# Side-chain changes in a nanobody against a Fusarium GP-PDE domain-containing protein

The starting design was a 121-residue nanobody modelled on a GP-PDE domain-containing protein from Fusarium. All structures and binding effects described here were computed, not measured. Residues are numbered sequentially along each chain, without an antibody numbering scheme.

Target: MNYSEYIADPYRQCAIVAHRGLWKEAPENNLLSIRRAIKAGYNIIEIDVRRTADREFVLLHDITLDRMTGVDRKPEELTLRELISLPLRNRDGGPNNLFTEEKLPSLRGVFELTRNKIYIHLDIKHRHVIPEVLAYAQKMSIEKQVDFWADLKTVDDLAWINANITIHDVPFIARTHLENEDWREQTKLALELKPLICEASFQSISQVNSIKQHFHDARITLWVNTG

Starting nanobody: QVQLQESGGGLVQAGGSLRLSCAASGRTFSLDPMGWYRQAPGKERELVATIPFFGITVYADSVRGRFTIARDNAKNTVYLQMNSLNPEDTAVYYCNANRPYYYSGESENYWGQGTQVTVSS

Structure prediction before any mutation:
Amino acid sequence: MNYSEYIADPYRQCAIVAHRGLWKEAPENNLLSIRRAIKAGYNIIEIDVRRTADREFVLLHDITLDRMTGVDRKPEELTLRELISLPLRNRDGGPNNLFTEEKLPSLRGVFELTRNKIYIHLDIKHRHVIPEVLAYAQKMSIEKQVDFWADLKTVDDLAWINANITIHDVPFIARTHLENEDWREQTKLALELKPLICEASFQSISQVNSIKQHFHDARITLWVNTG
Amino acid sequence: QVQLQESGGGLVQAGGSLRLSCAASGRTFSLDPMGWYRQAPGKERELVATIPFFGITVYADSVRGRFTIARDNAKNTVYLQMNSLNPEDTAVYYCNANRPYYYSGESENYWGQGTQVTVSS
Repeated sequence: MNYSEYIADPYRQCAIVAHRGLWKEAPENNLLSIRRAIKAGYNIIEIDVRRTADREFVLLHDITLDRMTGVDRKPEELTLRELISLPLRNRDGGPNNLFTEEKLPSLRGVFELTRNKIYIHLDIKHRHVIPEVLAYAQKMSIEKQVDFWADLKTVDDLAWINANITIHDVPFIARTHLENEDWREQTKLALELKPLICEASFQSISQVNSIKQHFHDARITLWVNTG
Repeated sequence: QVQLQESGGGLVQAGGSLRLSCAASGRTFSLDPMGWYRQAPGKERELVATIPFFGITVYADSVRGRFTIARDNAKNTVYLQMNSLNPEDTAVYYCNANRPYYYSGESENYWGQGTQVTVSS
């Protein structure tokens, strides 16, 4: 069952998401924490992806490597070879967590570990990197098992998403901001696009209530984020 | 046959210095990360320092500013200069060489037999 089929299944049980893997006794965003999430029966892992100086991909949440490795550099400034040699601090990092024997992982290693085992929510920090990661997932034949996300605020966003993401028939999450003045336009664009999932941010539940029937009728799964 | 042989351990008074050496044989590690780990009785093995071929040397927070790692690729050897030693540095120190499989994210680790460092008060 591919990711789109799983989300659309009316009989599926509540999905359990492992944010940056299962890192209670392992580093976040790491092969060990991901392996443990698979073993524990999680349905989806969320991982954070950044591009290296030599156009490879690694897992890292922060702008710099400091919290997880003690190195005050950006991953975009280093090669894959330099990055995967870096030891990781345990759990959520910081100077109070000891270094482990685990290393910063490549996305390739994550795709090999997770193939046919778990769905992946890819948090790609820079939108312009998404086409490169999508091409990489296609080359590795895992593109039906992962999702991609982007903000959908304007007609230009819709055009960009269609040209770079949805043309490839891959799972896609649109993010909308119901708390913004232009929320009606954003909602109209989401209903036109009909993404697999719409992630909505809001300030009050009444904002969600104003749109939820429209999304239900369009068969768009609504994920809500209280901001 | 890959072998990592540590030397330079021993007994030293607090505030003193030691220099550990690790000679690798059976394979050249000049392009691979090398490093030092330590294990005190009843504790898990912990990182002390790593030094890659290119890029960034990493130190454990507990030794930063006191310990210096260096490598001599012509001799296939890694060193650990330990200054301002205190009793909490007492442990078996292990040399490590790590050969990553860059595209899978897995790696192959090689360990020495360890050398005892004892810091008396």

Framework L47 and CDR2 V58 rested on target loop residues P87 and F99, and CDR2 I56 lay against target V71 and L78. In CDR3, Y102 met target R81, while Y103 met target L80 and R108. Framework R45 and D61 formed salt bridges with target E101 and R89, respectively.

## Round 1: Y102H and G105A

Y102H and G105A, both in CDR3, left predicted binding about the same and were not kept. The histidine exchanged target R81 for L80, I84, S106 and R108, hydrogen bonding to the last two. Binder position 105 lost its marginal contacts, and binder Y103 lost target R108, so the rearrangement brought no net benefit.

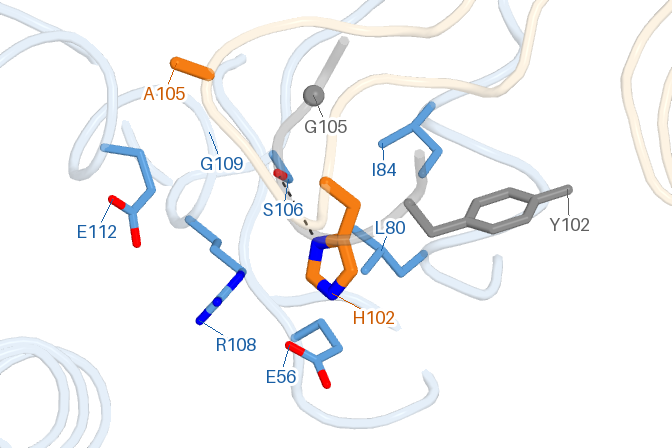
Y102H and G105A near target L80, I84, S106 and R108, with old side chains gray, new ones orange and target residues blue. Only one of the repeated predictions is pictured each time, with dashes for its possible hydrogen bonds; the description keeps to bonds found in a majority of the models.

## Round 2: P52D and S104G

P52D in CDR2 and S104G in CDR3 caused a large predicted loss and were discarded. The proline had grazed target S85, and the serine target L31, G109 and E112. The variant could not be placed reliably, so contacts could not explain the loss.

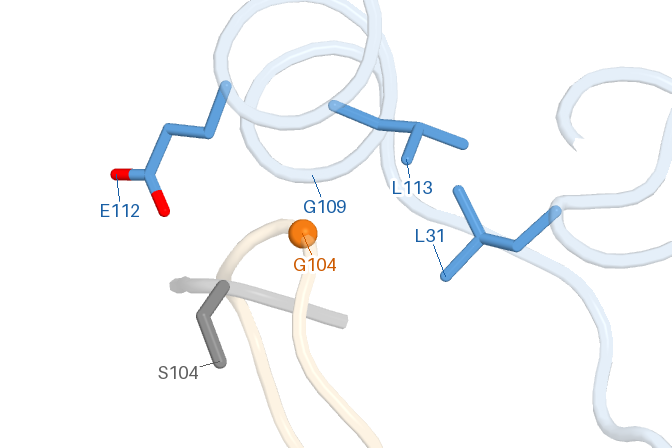
S104G laid onto the earlier design's pose, near target L31, G109, E112 and L113.

## Round 3: P33D, I56L and V58I

With P33D in CDR1 and I56L and V58I in CDR2, the design ranked higher and became the parent sequence. Proline had only brushed target S85, whereas aspartate hydrogen bonded to it and formed a salt bridge with target R81. Binder L56 kept target V71 but lost L78, and the larger I58 added target L86 to P87 and F99. Charge pairing and fuller hydrophobic contact were both plausible contributors.

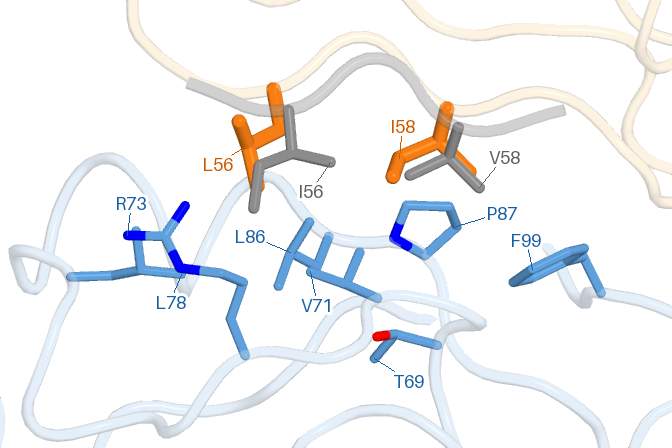
V58I and I56L near target V71, L78, L86, P87 and F99.

## Round 4: S30G and Y103G

The predicted effect of S30G in CDR1 and Y103G in CDR3 was positive, and both were carried forward. Binder position 30 had no persistent contact before or after. Position 103 gave up target L80, but neighbouring Y102 gained target L80, I84 and a backbone hydrogen bond with S106. Glycine may have let the loop settle closer to the target.

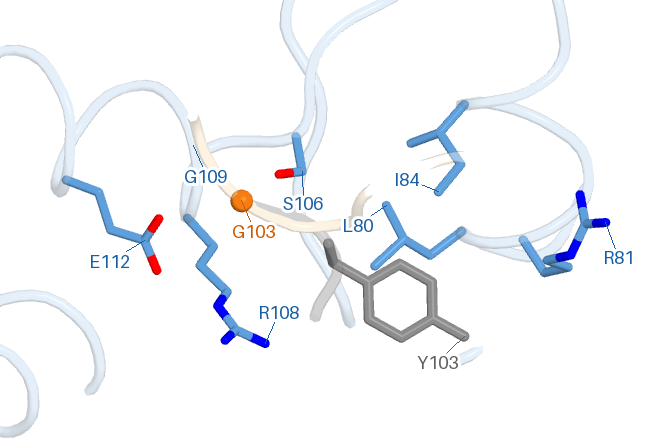
Y103G near target L80, R81, I84, S106 and R108.

## Round 5: F53Y, Y102L and S104N

F53Y in CDR2, with Y102L and S104N in CDR3, made no appreciable predicted difference, and the parent sequence stood. Binder position 53 remained at the fringe of target R81, while L102 lost the tyrosine's contacts. Of the serine's contacts with target R35, G109, E112 and L113, N104 kept only a backbone hydrogen bond with E112. Binder L31 gained one with target R81, but why the losses cost so little was unclear.

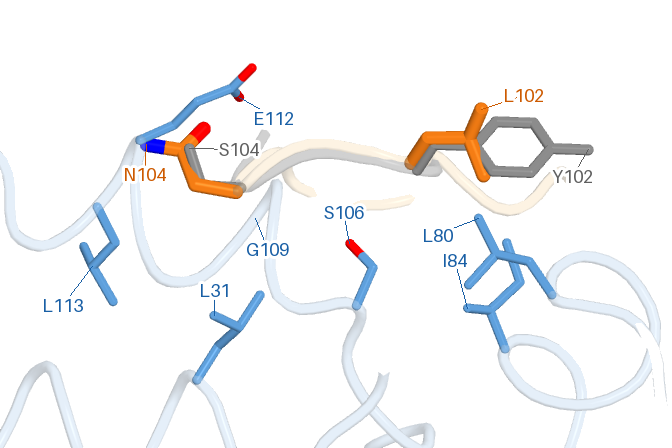
S104N and Y102L near target L80, I84, G109, E112 and L113.

## Round 6: L31M and Y102V

A variant carrying L31M in CDR1 and Y102V in CDR3 ranked level with the parent sequence and was set aside. Methionine, like leucine, only skimmed target R81. Valine traded target R81 and I84 for R108 while preserving the L80 contact and S106 backbone bond, suggesting that binder position 102 did not require a ring.

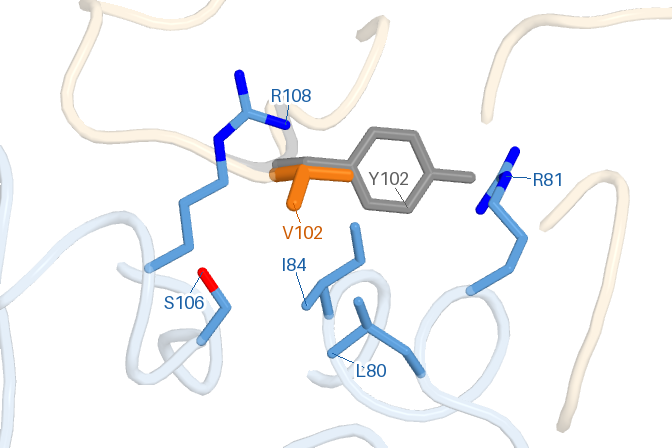
Y102V near target L80, R81, I84, S106 and R108.

## Round 7: I58V, Y102H and S104Y

Predicted binding was essentially unchanged by I58V, Y102H and S104Y, and none was retained. The shorter V58 lost target L86. Binder H102 left target R81 and I84 but hydrogen bonded to R108. Binder Y104 still lay along target G109, E112 and L113, though without the serine's side-chain bond to E112 or backbone bond with R35. These shifts may have offset one another.

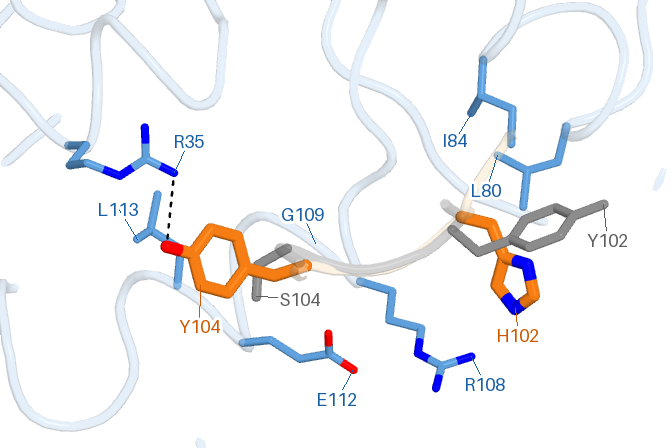
Y102H and S104Y near target L80, R108, G109, E112 and L113.

## Round 8: D33A and Y102R

D33A and Y102R were predicted to weaken binding greatly and were dropped. Alanine could form neither the salt bridge with target R81 nor the hydrogen bond to S85, and R102 held none of the tyrosine's contacts. Removing an acid and adding a base near target R81 and R108 was probably unfavourable, although the two effects were not separated.

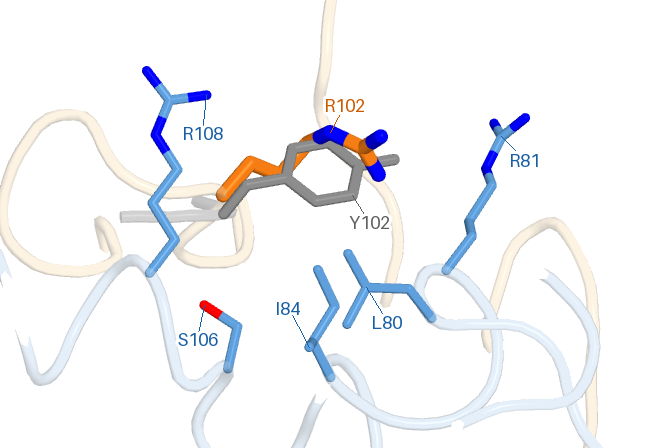
Y102R near target L80, R81, I84, S106 and R108.

## Round 9: P52A

P52A alone gave a predicted gain and joined the parent sequence. Both proline and alanine sat at the edge of target S85, so the benefit appeared indirect. Binder L31 gained a backbone hydrogen bond with target R81, D33 nestled against target S85, and F53 replaced F54 against target R81. Removing the proline ring may have let CDR1 and CDR2 fit this helix better.

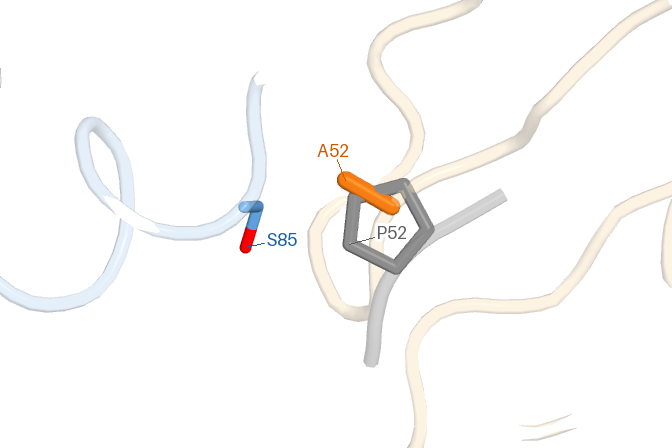
P52A beside target S85.

## Round 10: D33N and T50W

D33N with T50W in CDR2 had a neutral predicted effect and was not adopted. Asparagine kept the hydrogen bond to target S85 but lost the R81 salt bridge. Threonine had hardly reached target P87, whereas tryptophan lay against P87 and K103 and hydrogen bonded to the S85 backbone, possibly compensating.

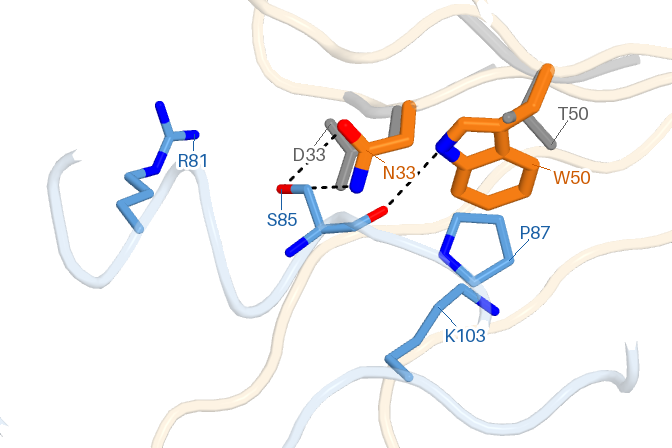
D33N and T50W near target R81, S85, P87 and K103.

## Round 11: I58M, R99E and S104Y

Together, I58M and the CDR3 changes R99E and S104Y ranked lower, leaving the parent sequence in place. Methionine added target T69 and L86, while E99 lost the arginine's faint contact with target R81. Binder Y104 lost target G109 and the side-chain bond to E112. Since S104Y had been tolerated in round 7, the cause could not simply be assigned to it.

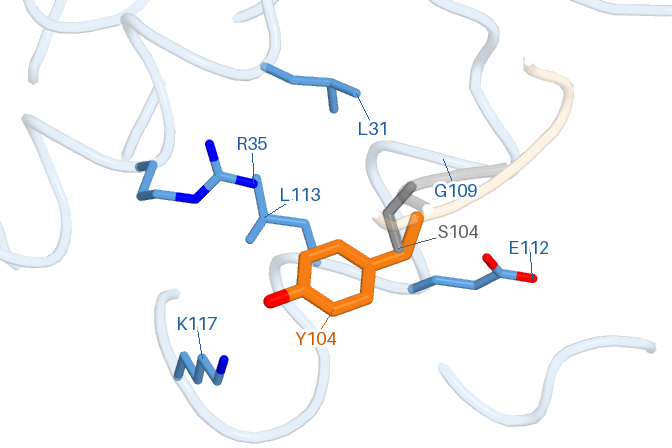
S104Y near target R35, G109, E112 and L113.

## Round 12: D33I and G103R

A large predicted loss followed D33I and G103R, which were rejected. Isoleucine touched target S85 and K103 but lost both polar bonds, although binder D32 took up a salt bridge with target R81. Binder R103 lay against target R108 and made a backbone hydrogen bond with it. Bulk and like charge in place of glycine may have compounded the loss of the aspartate.

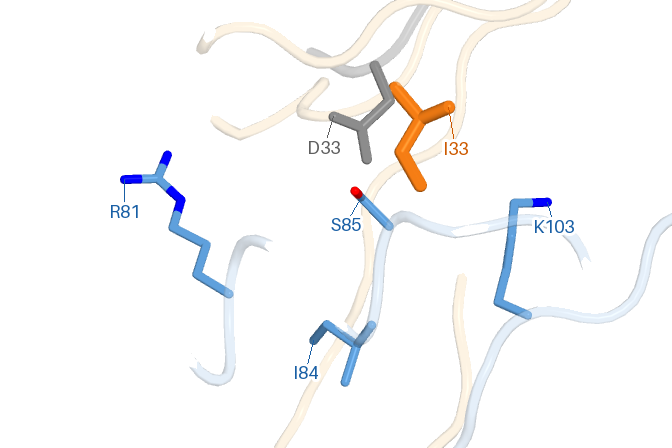
D33I near target R81, I84, S85 and K103.

## Round 13: I58W

On its own, I58W had a strongly negative predicted effect and was discarded. Tryptophan retained target V71, P87 and F99, added L86 and hydrogen bonded to the T69 backbone. These extra contacts did not explain the result; the ring may have been too bulky for this hydrophobic patch.

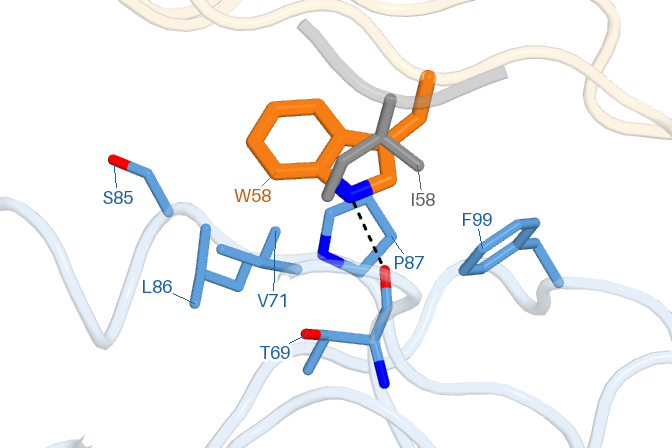
I58W near target T69, V71, L86, P87 and F99.

## Round 14: Y101F

Y101F in CDR3 left the ranking about the same and was not kept. Either ring only grazed target I84, so the hydroxyl apparently contributed little.

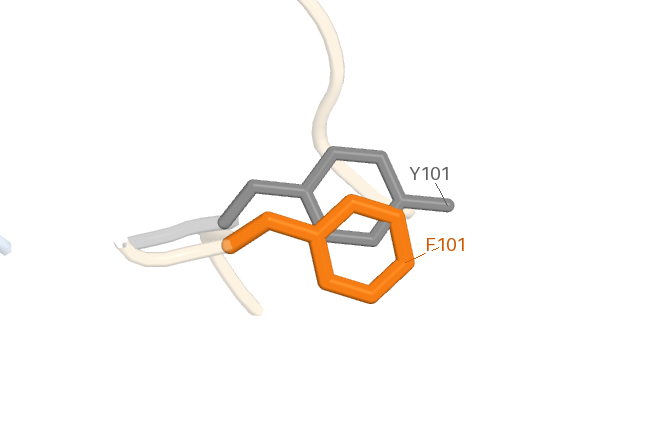
Y101F, with no target residue close enough to be drawn.

## Round 15: D33N and G103V

D33N and G103V were predicted to weaken binding and were not retained. Asparagine again kept target S85 but lost the R81 salt bridge. Valine pressed against target R108, while backbone bonds from binder L31 to target R81 and binder S104 to target E112 disappeared. The branched side chain may have displaced CDR3, though its effect was not isolated.

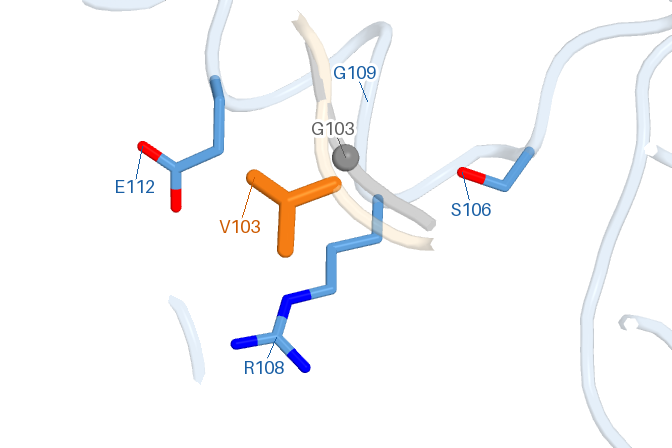
G103V near target S106, R108, G109 and E112.

## The final design and what the target favours

The best design, from round 9, carried S30G, P33D, P52A, I56L, V58I and Y103G. It ranked far higher than the start, with a confidently predicted interface.

Final nanobody: QVQLQESGGGLVQAGGSLRLSCAASGRTFGLDDMGWYRQAPGKERELVATIAFFGLTIYADSVRGRFTIARDNAKNTVYLQMNSLNPEDTAVYYCNANRPYYGSGESENYWGQGTQVTVSS

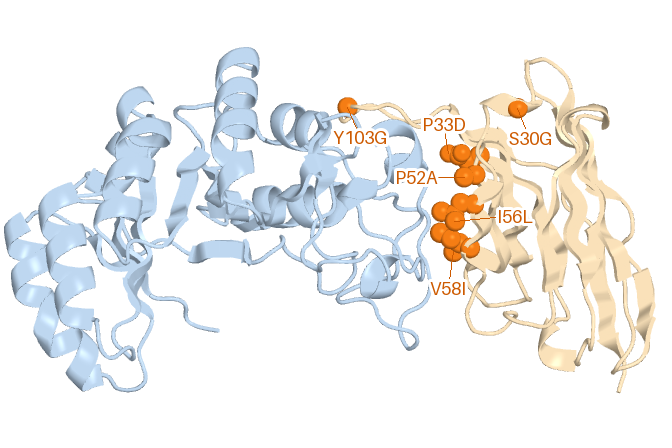
The final complex, with the target pale blue, the binder pale orange and side chains differing from the start as orange spheres.

The predictions favoured aspartate at binder position 33, pairing with target R81 and S85, and binder F53, F54 and P100 along the same helix. Target V71, P87 and F99 suited medium aliphatic side chains at binder positions 47, 56 and 58. Framework R45 and D61 retained their salt bridges with target E101 and R89.

Elsewhere, the predictions favoured alanine over proline at binder position 52 and, less certainly, glycine at 103. Binder Y102 covered target L80, R81 and I84, and S104 hydrogen bonded to target E112, but both positions tolerated some substitution. The clearest change to avoid was tryptophan at binder position 58. Nonpolar residues at 33, arginine at 102, larger side chains at 103 and the P52D and S104G pair also accompanied predicted losses, though none of these changes was tested alone.